A nanobody against a gammaproteobacterial aminopeptidase

A tryptophan on a loop was the landmark of our site, an aminopeptidase surface that also offered a phenylalanine, a leucine and a good many charged side chains. The binder was a nanobody, numbered here sequentially, like the target, rather than by an antibody scheme. Every structure was computed, and every verdict came from a predicted interface rather than a measured affinity.

The target, from Gammaproteobacteria, read: METTLINRHRYPELDLILWDRAETFVEPDVAFRLYEERWRFVDQDRLEQEEQELILQLKKAYGHGHMLVA

The starting nanobody read: EVQLVESGGGLVQPGRSLTLSCAASGFTISRAIMGWYRQAPGKQRELVAAIRRGQTIAIDSVRGRFTISRDNAKNSIYLQMNSLRPEDTALYYCAREDFNYRRRRRVIYWGQGTQVTVSS

Structure prediction before any mutation:
Amino acid sequence: METTLINRHRYPELDLILWDRAETFVEPDVAFRLYEERWRFVDQDRLEQEEQELILQLKKAYGHGHMLVA
Amino acid sequence: EVQLVESGGGLVQPGRSLTLSCAASGFTISRAIMGWYRQAPGKQRELVAAIRRGQTIAIDSVRGRFTISRDNAKNSIYLQMNSLRPEDTALYYCAREDFNYRRRRRVIYWGQGTQVTVSS
């Protein structure tokens, strides 16, 4: 994944888990770490297809295909 | 209409405990994201703890001391605050969080807050 910033508003579950951040655009590595740290709070049944694709791409870019769920 | 009414705040000495309550109306809390936020004078409002489907989170500064819980029958959430410290002094808000799919934005419904003051 290139260094293109992620618009949190495209991804409902990401937007919800960014409770401590005000910025609209998030760096991809930061988004991946937040998904890992806060994964148990994510409602996987509510993930839209575009968000599922984002998470897959973040895993490839930053987690060697895996997510280390806390 | 969504309404959140906090209660249980007060003045307490350091080391003591306090339980905050939040009664919700206008929606059922069982599947909602519910949380407690706080705002100390001169600081930004910050998340303290949240609950979703039985999963809970708490910020590092209160981990092990504060516990969020939910009673679906009373449509209420609680914050058990143990080992209170002066830095816990703040206005505490009950919150419901959701994602508005039309606006594509996180939305938060706030209570009016209950004051917790920890002082000798």
């Amino acid at each position: 994944m290139e260094t293109t910033l992620i618009n949190r508003h495209r991804y409902p579950e990401l937007d919800l888990i960014l409770w401590d951040r005000a910025e609209t655009f998030v760096e991809p590595d930061v988004a991946f770490r937040l998904y890992e740290e806060r994964w148990r709070f994510v409602d996987q049944d509510r993930l839209e297809q575009e968000e599922q694709e984002l998470i897959l791409q973040l895993k490839k870019a930053y987690g060697h295909g895996h997510m280390l769920v806390a | 209409e969504v309404q959140l009414v906090e209660s249980g705040g007060g003045l307490v000495q350091p080391g003591r405990s306090l339980t905050l309550s939040c009664a919700a109306s206008g929606f059922t809390i069982s599947r909602a994201i519910m949380g407690w936020y706080r705002q100390a004078p001169g600081k930004q409002r910050e998340l303290v703890a949240a609950i979703r489907r039985g999963q809970t989170i708490a910020i590092d500064s209160v981990r092990g001391r504060f516990t969020i819980s939910r009673d679906n029958a009373k449509n209420s959430i609680y914050l058990q605050m143990n080992s209170l410290r002066p830095e816990d002094t703040a206005l505490y808000y009950c919150a419901r969080e959701d994602f508005n799919y039309r606006r594509r934005r996180r939305v938060i419904y706030w209570g009016q807050g209950t004051q917790v003051t920890v002082s000798s």

At the outset, the binder's CDR2 lay against target R40, F41 and D43, and its framework residue L47 rested on the landmark, target W19. The arginine-rich CDR3 ran along the helical stretch from target R8 to L16. Each candidate was made from the best design so far, which I'll call the working design.

1. Variant F99->Y, modelled against the target, showed a gain in predicted affinity. This CDR3 phenylalanine had rested on target P12, D15 and L16. Tyrosine kept that packing and added a hydrogen bond to the backbone of target H9, although binder Y101 lost its bond to target R46. The hydroxyl probably helped anchor a ring that already fitted, and the change entered the working design.

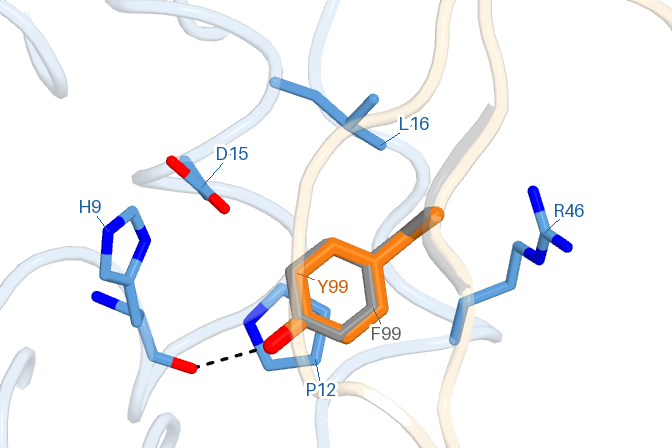
F99->Y, with the old side chain in gray, the new one in orange, and target H9, P12, D15, L16 and R46 in blue. These views use one predicted model apiece and draw its polar contacts as dashes; the text counts only contacts that most of the models share.

2. After R52->V, in CDR2, the nanobody was predicted to bind far more loosely. Arginine had formed a salt bridge with target E13 and had both packed against target F41 and hydrogen-bonded to its backbone. Valine managed only the packing, while binder I33 and A50 left F41 and binder Q55 moved onto it. The polar links apparently outweighed any repulsion between arginine and nearby target R46, and R52 stayed.

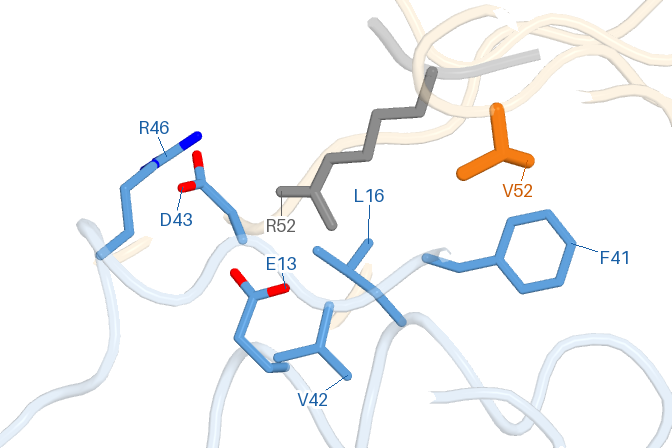
R52->V beside target E13, F41, D43 and R46.

3. When R106->Y was introduced into the working design, predicted binding was greatly weakened. This CDR3 arginine had lain across target D15, L16 and W19, its backbone hydrogen-bonded to D15. Tyrosine sat instead on target P12, E13 and L16, bonding to E13, and binder Y99 traded its bond to target H9 for one to target E48. The loop seemed to have settled into a poorer position, so the change was dropped.

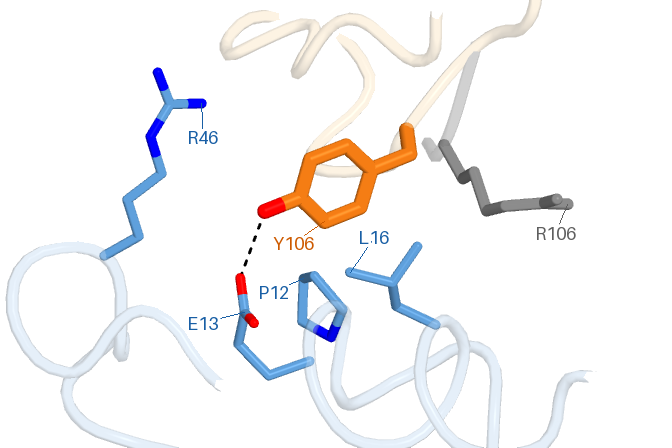
R106->Y near target P12, E13 and L16, with the old binder laid onto the new pose.

4. Taken alone, the R52->E variant was expected to bind much less tightly than the working design. It could not be placed reliably on the target, so there were no new contacts to read. A plausible cause was that glutamate put a negative charge where this CDR2 arginine had paired with target E13, turning attraction into repulsion. Arginine was kept.

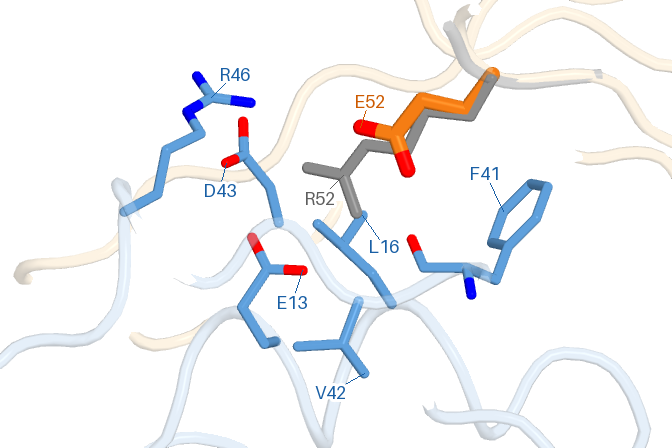
R52->E laid onto the earlier design's pose, near target E13, F41, D43 and R46.

5. Introduced into the working design, R106->L produced a large loss in computed binding. Leucine still touched target L16, but the packing on target D15 and W19 disappeared, as did the backbone hydrogen bond to D15. A short, branched side chain probably could not span the surface that arginine had covered. This candidate was set aside.

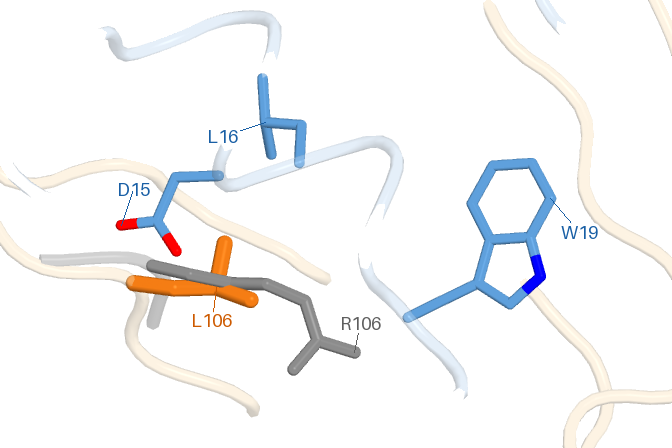
R106->L beside target D15, L16 and W19.

6. R105->Y made the nanobody, by prediction, a looser binder than the working design. This CDR3 arginine had leaned on target H9, whereas tyrosine left H9 and merely grazed target D15. A flexible chain may have settled against the histidine more easily than a rigid ring could, and R105 remained.

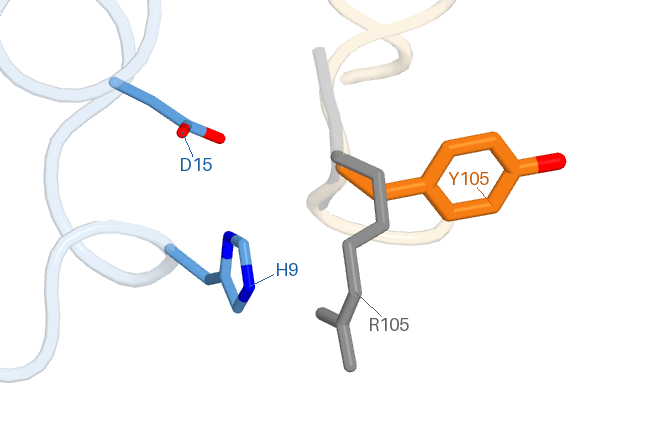
R105->Y with target H9 and D15.

7. Variant E97->L, set against the target, gave a gain in predicted affinity. The glutamate, near the start of CDR3, had only brushed target L16, but leucine packed against target W19. Binder R106 gained a hydrogen bond to the backbone of target L18. Binder Q55 also met target F41 as binder I33 and A50 left it, and binder R52 came off target D43. Replacing a charge with hydrocarbon probably suited the tryptophan's nonpolar ring, and L97 joined Y99 in the working design.

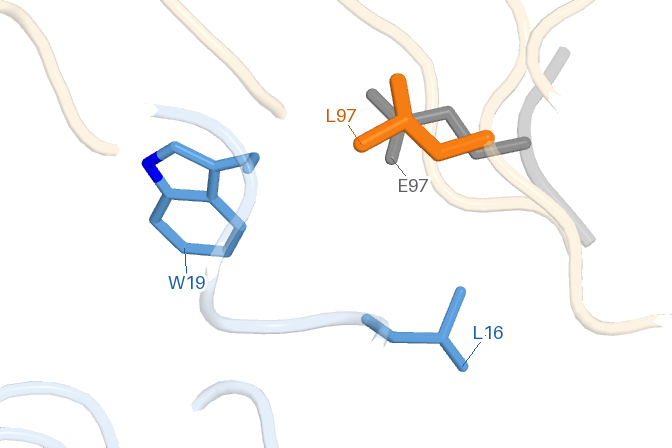
E97->L with target L16 and W19.

8. After Y101->G, the binder was expected to hold on far more loosely. The CDR3 tyrosine had rested on target P12 and, in this working design, again bonded to target R46. Glycine made no lasting contact, and binder Y99, R105 and R106 lost contacts with target L16, H9 and L18, respectively. Removing the ring and freeing the backbone may have unsettled the whole loop. Y101 was retained.

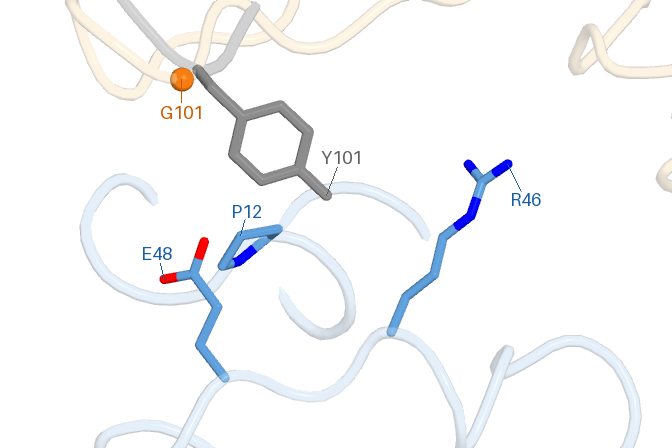
Y101->G near target P12, R46 and E48.

9. When R106->F went into the working design, modelled binding was weakened. Phenylalanine preserved packing on target D15 and L16, but the hydrogen bonds to target D15 and L18 were gone, and binder Y99 slipped off D15 and L16. Covering similar surface was apparently not enough without the polar links, so arginine stayed.

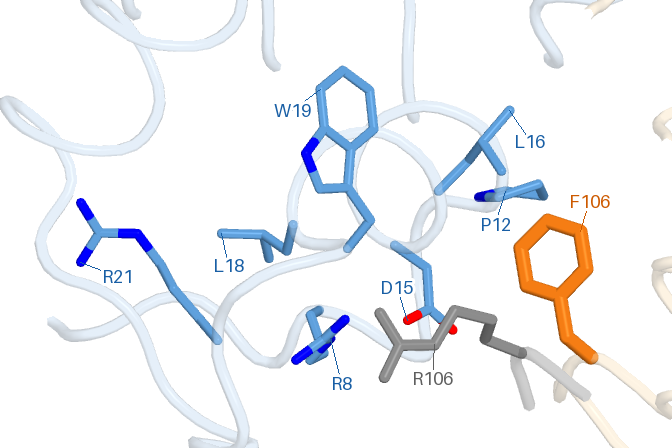
R106->F among target R8, D15, L16, L18 and W19.

10. On its own, the R104->A variant was predicted to bind far less tightly than the working design. This CDR3 arginine had made a salt bridge with target E48 and a hydrogen bond to the backbone of target R10. Alanine scarcely reached target H9, and binder Y99 and R105 lost packing. Binder R106 found new links to target P12 and D15, but these evidently did not compensate, and the change was rejected.

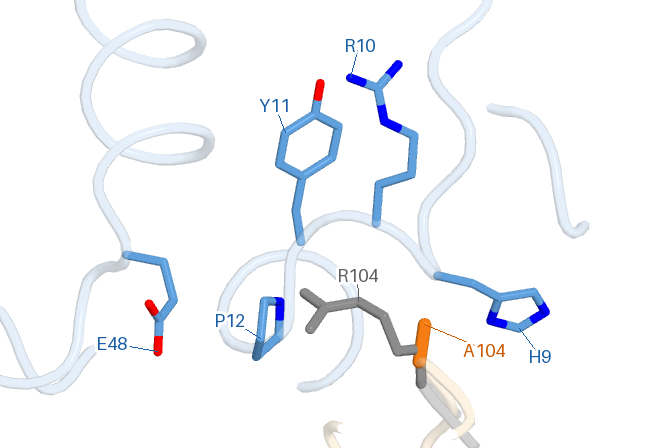
R104->A near target H9, R10 and E48.

11. Placed in the working design, Y99->W produced a large loss in predicted binding. Tryptophan lay against target H9, P12, D15 and L16, yet lacked tyrosine's hydrogen bond to the H9 backbone, and binder Y101 lost its hold on P12. Phenylalanine had lacked that bond too, but the bigger ring may also have crowded the loop. Y99 was kept.

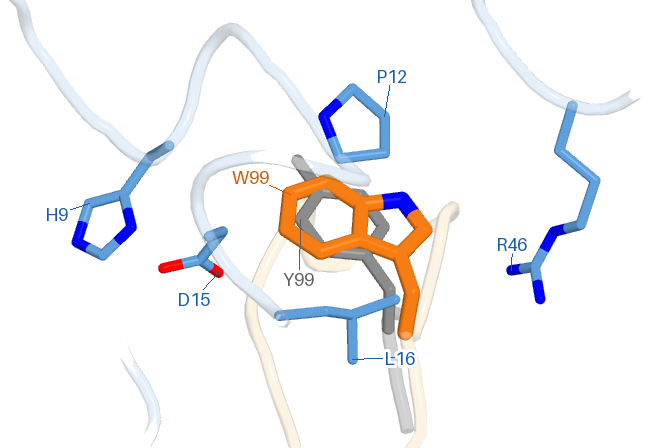
Y99->W against target H9, P12, D15 and L16.

12. D98->N left the binder, in the prediction, neither tighter nor looser. In the starting design this CDR3 aspartate had formed a salt bridge with target R46, but by now it only skimmed target L16, and asparagine did the same. Its charge seemed to contribute little here, and the working design kept D98.

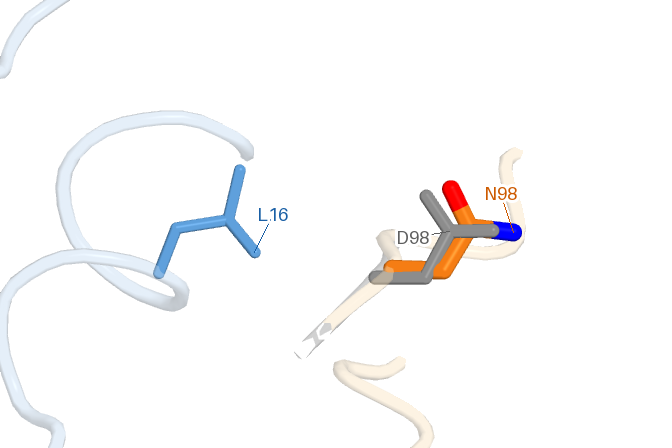
D98->N beside target L16.

13. Variant R104->Y, assessed against the target, showed a loss in computed affinity. Tyrosine only brushed target H9 and R10, replacing neither the salt bridge to target E48 nor the bond to the R10 backbone. Binder Y99 left target L16, while binder I33 and R52 regained some packing. The loss was milder than with alanine, perhaps because some bulk remained, but R104 stayed.

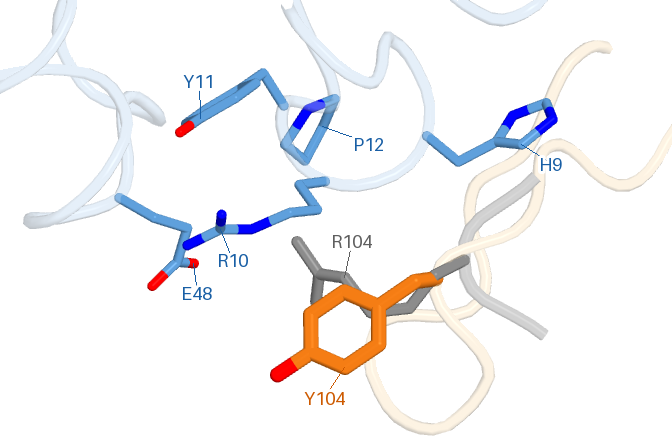
R104->Y near target H9, R10 and E48.

14. After R106->M, the nanobody was predicted to bind more loosely. Methionine, long and flexible like arginine, kept the packing on target D15 and L16 and the backbone bond to D15. It also removed a positive charge near target R8. What it lacked was the hydrogen bond to the backbone of target L18, which suggested that arginine's polar tip was worth that repulsion. The change was not kept.

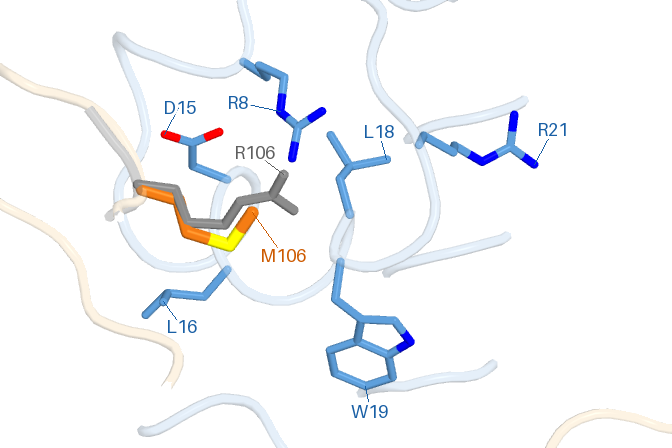
R106->M among target R8, D15, L16 and L18.

15. When R52->V was introduced again, now alongside binder L97, predicted binding was greatly weakened. Valine once more packed on target F41 without bonding to its backbone or to target E13. This time binder R53 took over those links, but binder Y99 left target L16 and binder R106 lost its backbone bond to target D15. The neighbouring arginine apparently could not stand in without disturbing CDR3, so R52 remained.

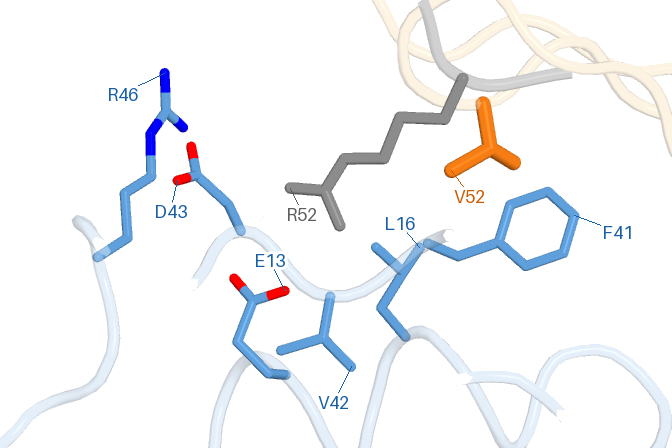
R52->V with target E13, L16, F41 and D43.

16. Taken by itself, the R104->G variant was expected to bind much less tightly than the working design. Glycine hardly touched target H9 and gave up the links to target R10 and E48. As with alanine, binder Y99 came away from target D15 and L16 while binder R106 formed a salt bridge with D15. I read this as a sign that R104 helped position the rest of CDR3, and it was retained.

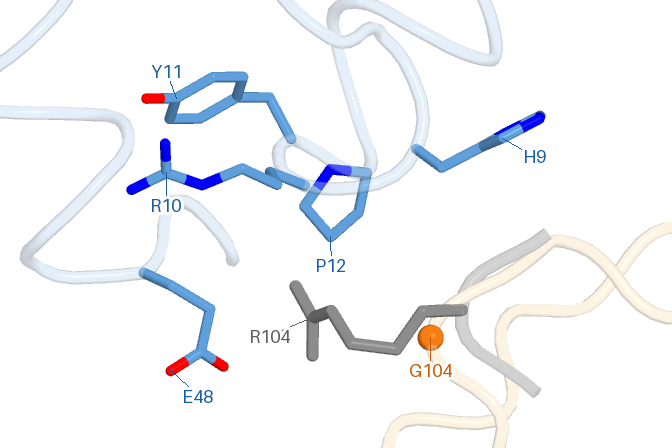
R104->G near target H9, R10 and E48.

17. Introduced into the working design, I33->L produced a gain in predicted binding. This CDR1 isoleucine had been packing on target L16 alone, whereas leucine reached target F41 as well. Binder R31 gained a salt bridge with target D43, and the backbone of binder T56 bonded to target R40. The two side chains were equal in size, so branching farther from the backbone probably gave the better fit. L33 was carried forward.

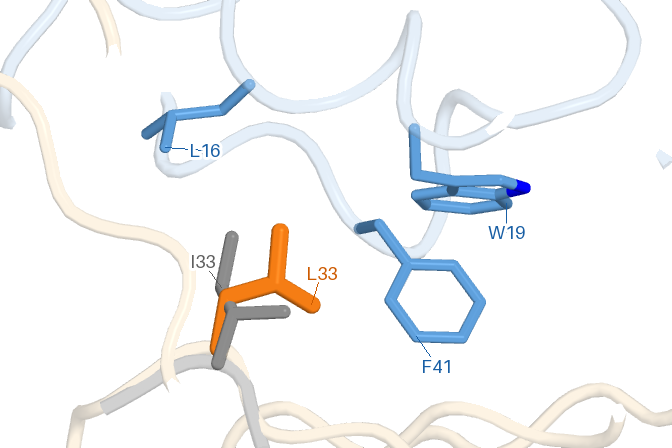
I33->L with target L16, W19 and F41.

18. D98->A made the modelled binder neither tighter nor looser than the working design. Alanine, like the aspartate before it, had only a glancing contact with target L16. Together with the asparagine result, this suggested that the interface asked little of this side chain. D98 was left in place.

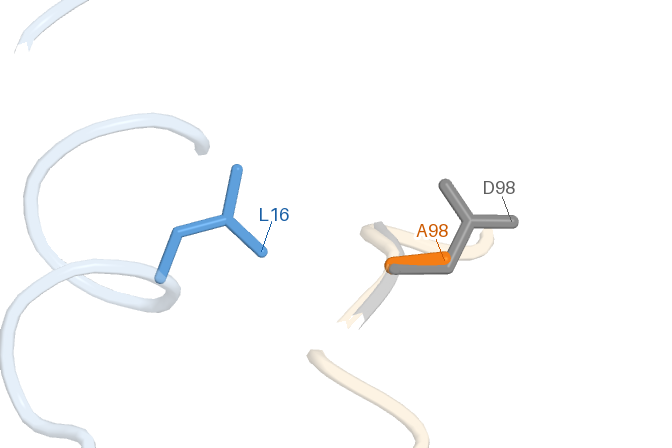
D98->A beside target L16.

19. Variant R104->G, now tried with binder L33 present, showed a large loss in predicted affinity. No dependable placement on the target emerged, so new contacts could not explain the result. Presumably the improved CDR1 packing could not make up for losing arginine's links to target R10 and E48. The change was discarded.

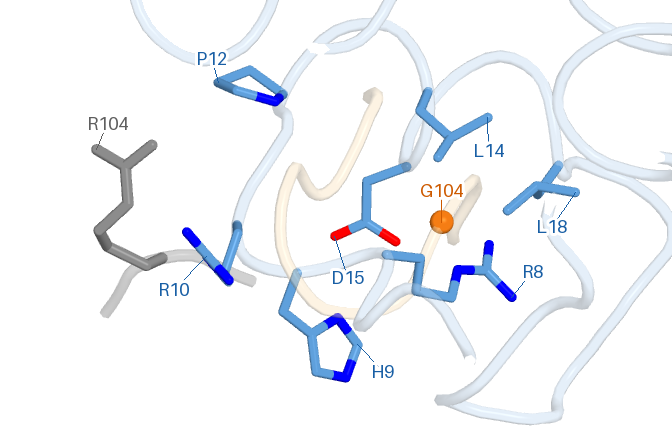
R104->G laid onto the earlier design's pose, near target R8, H9, R10 and P12.

The best design overall carried I33->L/E97->L/F99->Y. It was predicted to bind far better than the starting nanobody, and its interface was modelled with confidence.

Its sequence read: EVQLVESGGGLVQPGRSLTLSCAASGFTISRALMGWYRQAPGKQRELVAAIRRGQTIAIDSVRGRFTISRDNAKNSIYLQMNSLRPEDTALYYCARLDYNYRRRRRVIYWGQGTQVTVSS

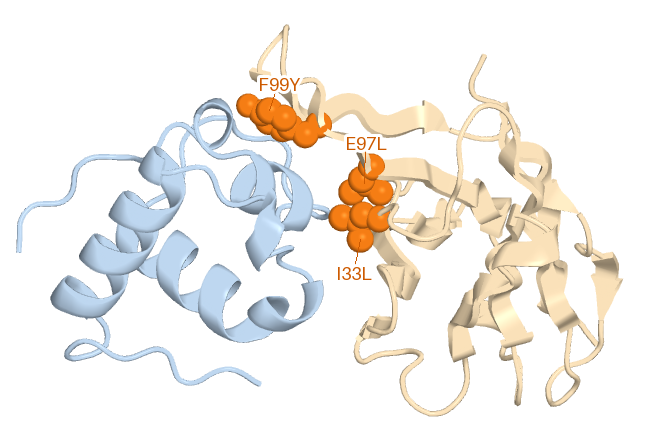
The whole final complex, with the target in pale blue, the binder in pale orange and the side chains from I33->L/E97->L/F99->Y as orange spheres.

So what did this target want from a binder? Over the nonpolar patch of target L16, W19 and F41, the predictions favored well-fitted aliphatic side chains: leucine at binder positions 33 and 97, alongside the untested L47 and I57. Around target P12 they favored tyrosine at binder positions 99 and 101, with rings that packed and hydroxyls that could bond to the target's H9 backbone and to R46.

They also favored arginine wherever its long chain could reach the target's backbone. Binder R52 did so at target F41 while pairing with E13, binder R104 at target R10 while pairing with E48, and binder R106 at target L18 while lying across D15 and L16. Arginine also fared better than tyrosine at binder position 105, whereas position 98 tolerated asparagine or alanine. The predictions argued against trading those arginines for small, hydrophobic or aromatic residues, even where a like charge sat nearby, and against reversing the charge at binder position 52, enlarging the ring at 99 or removing it at 101.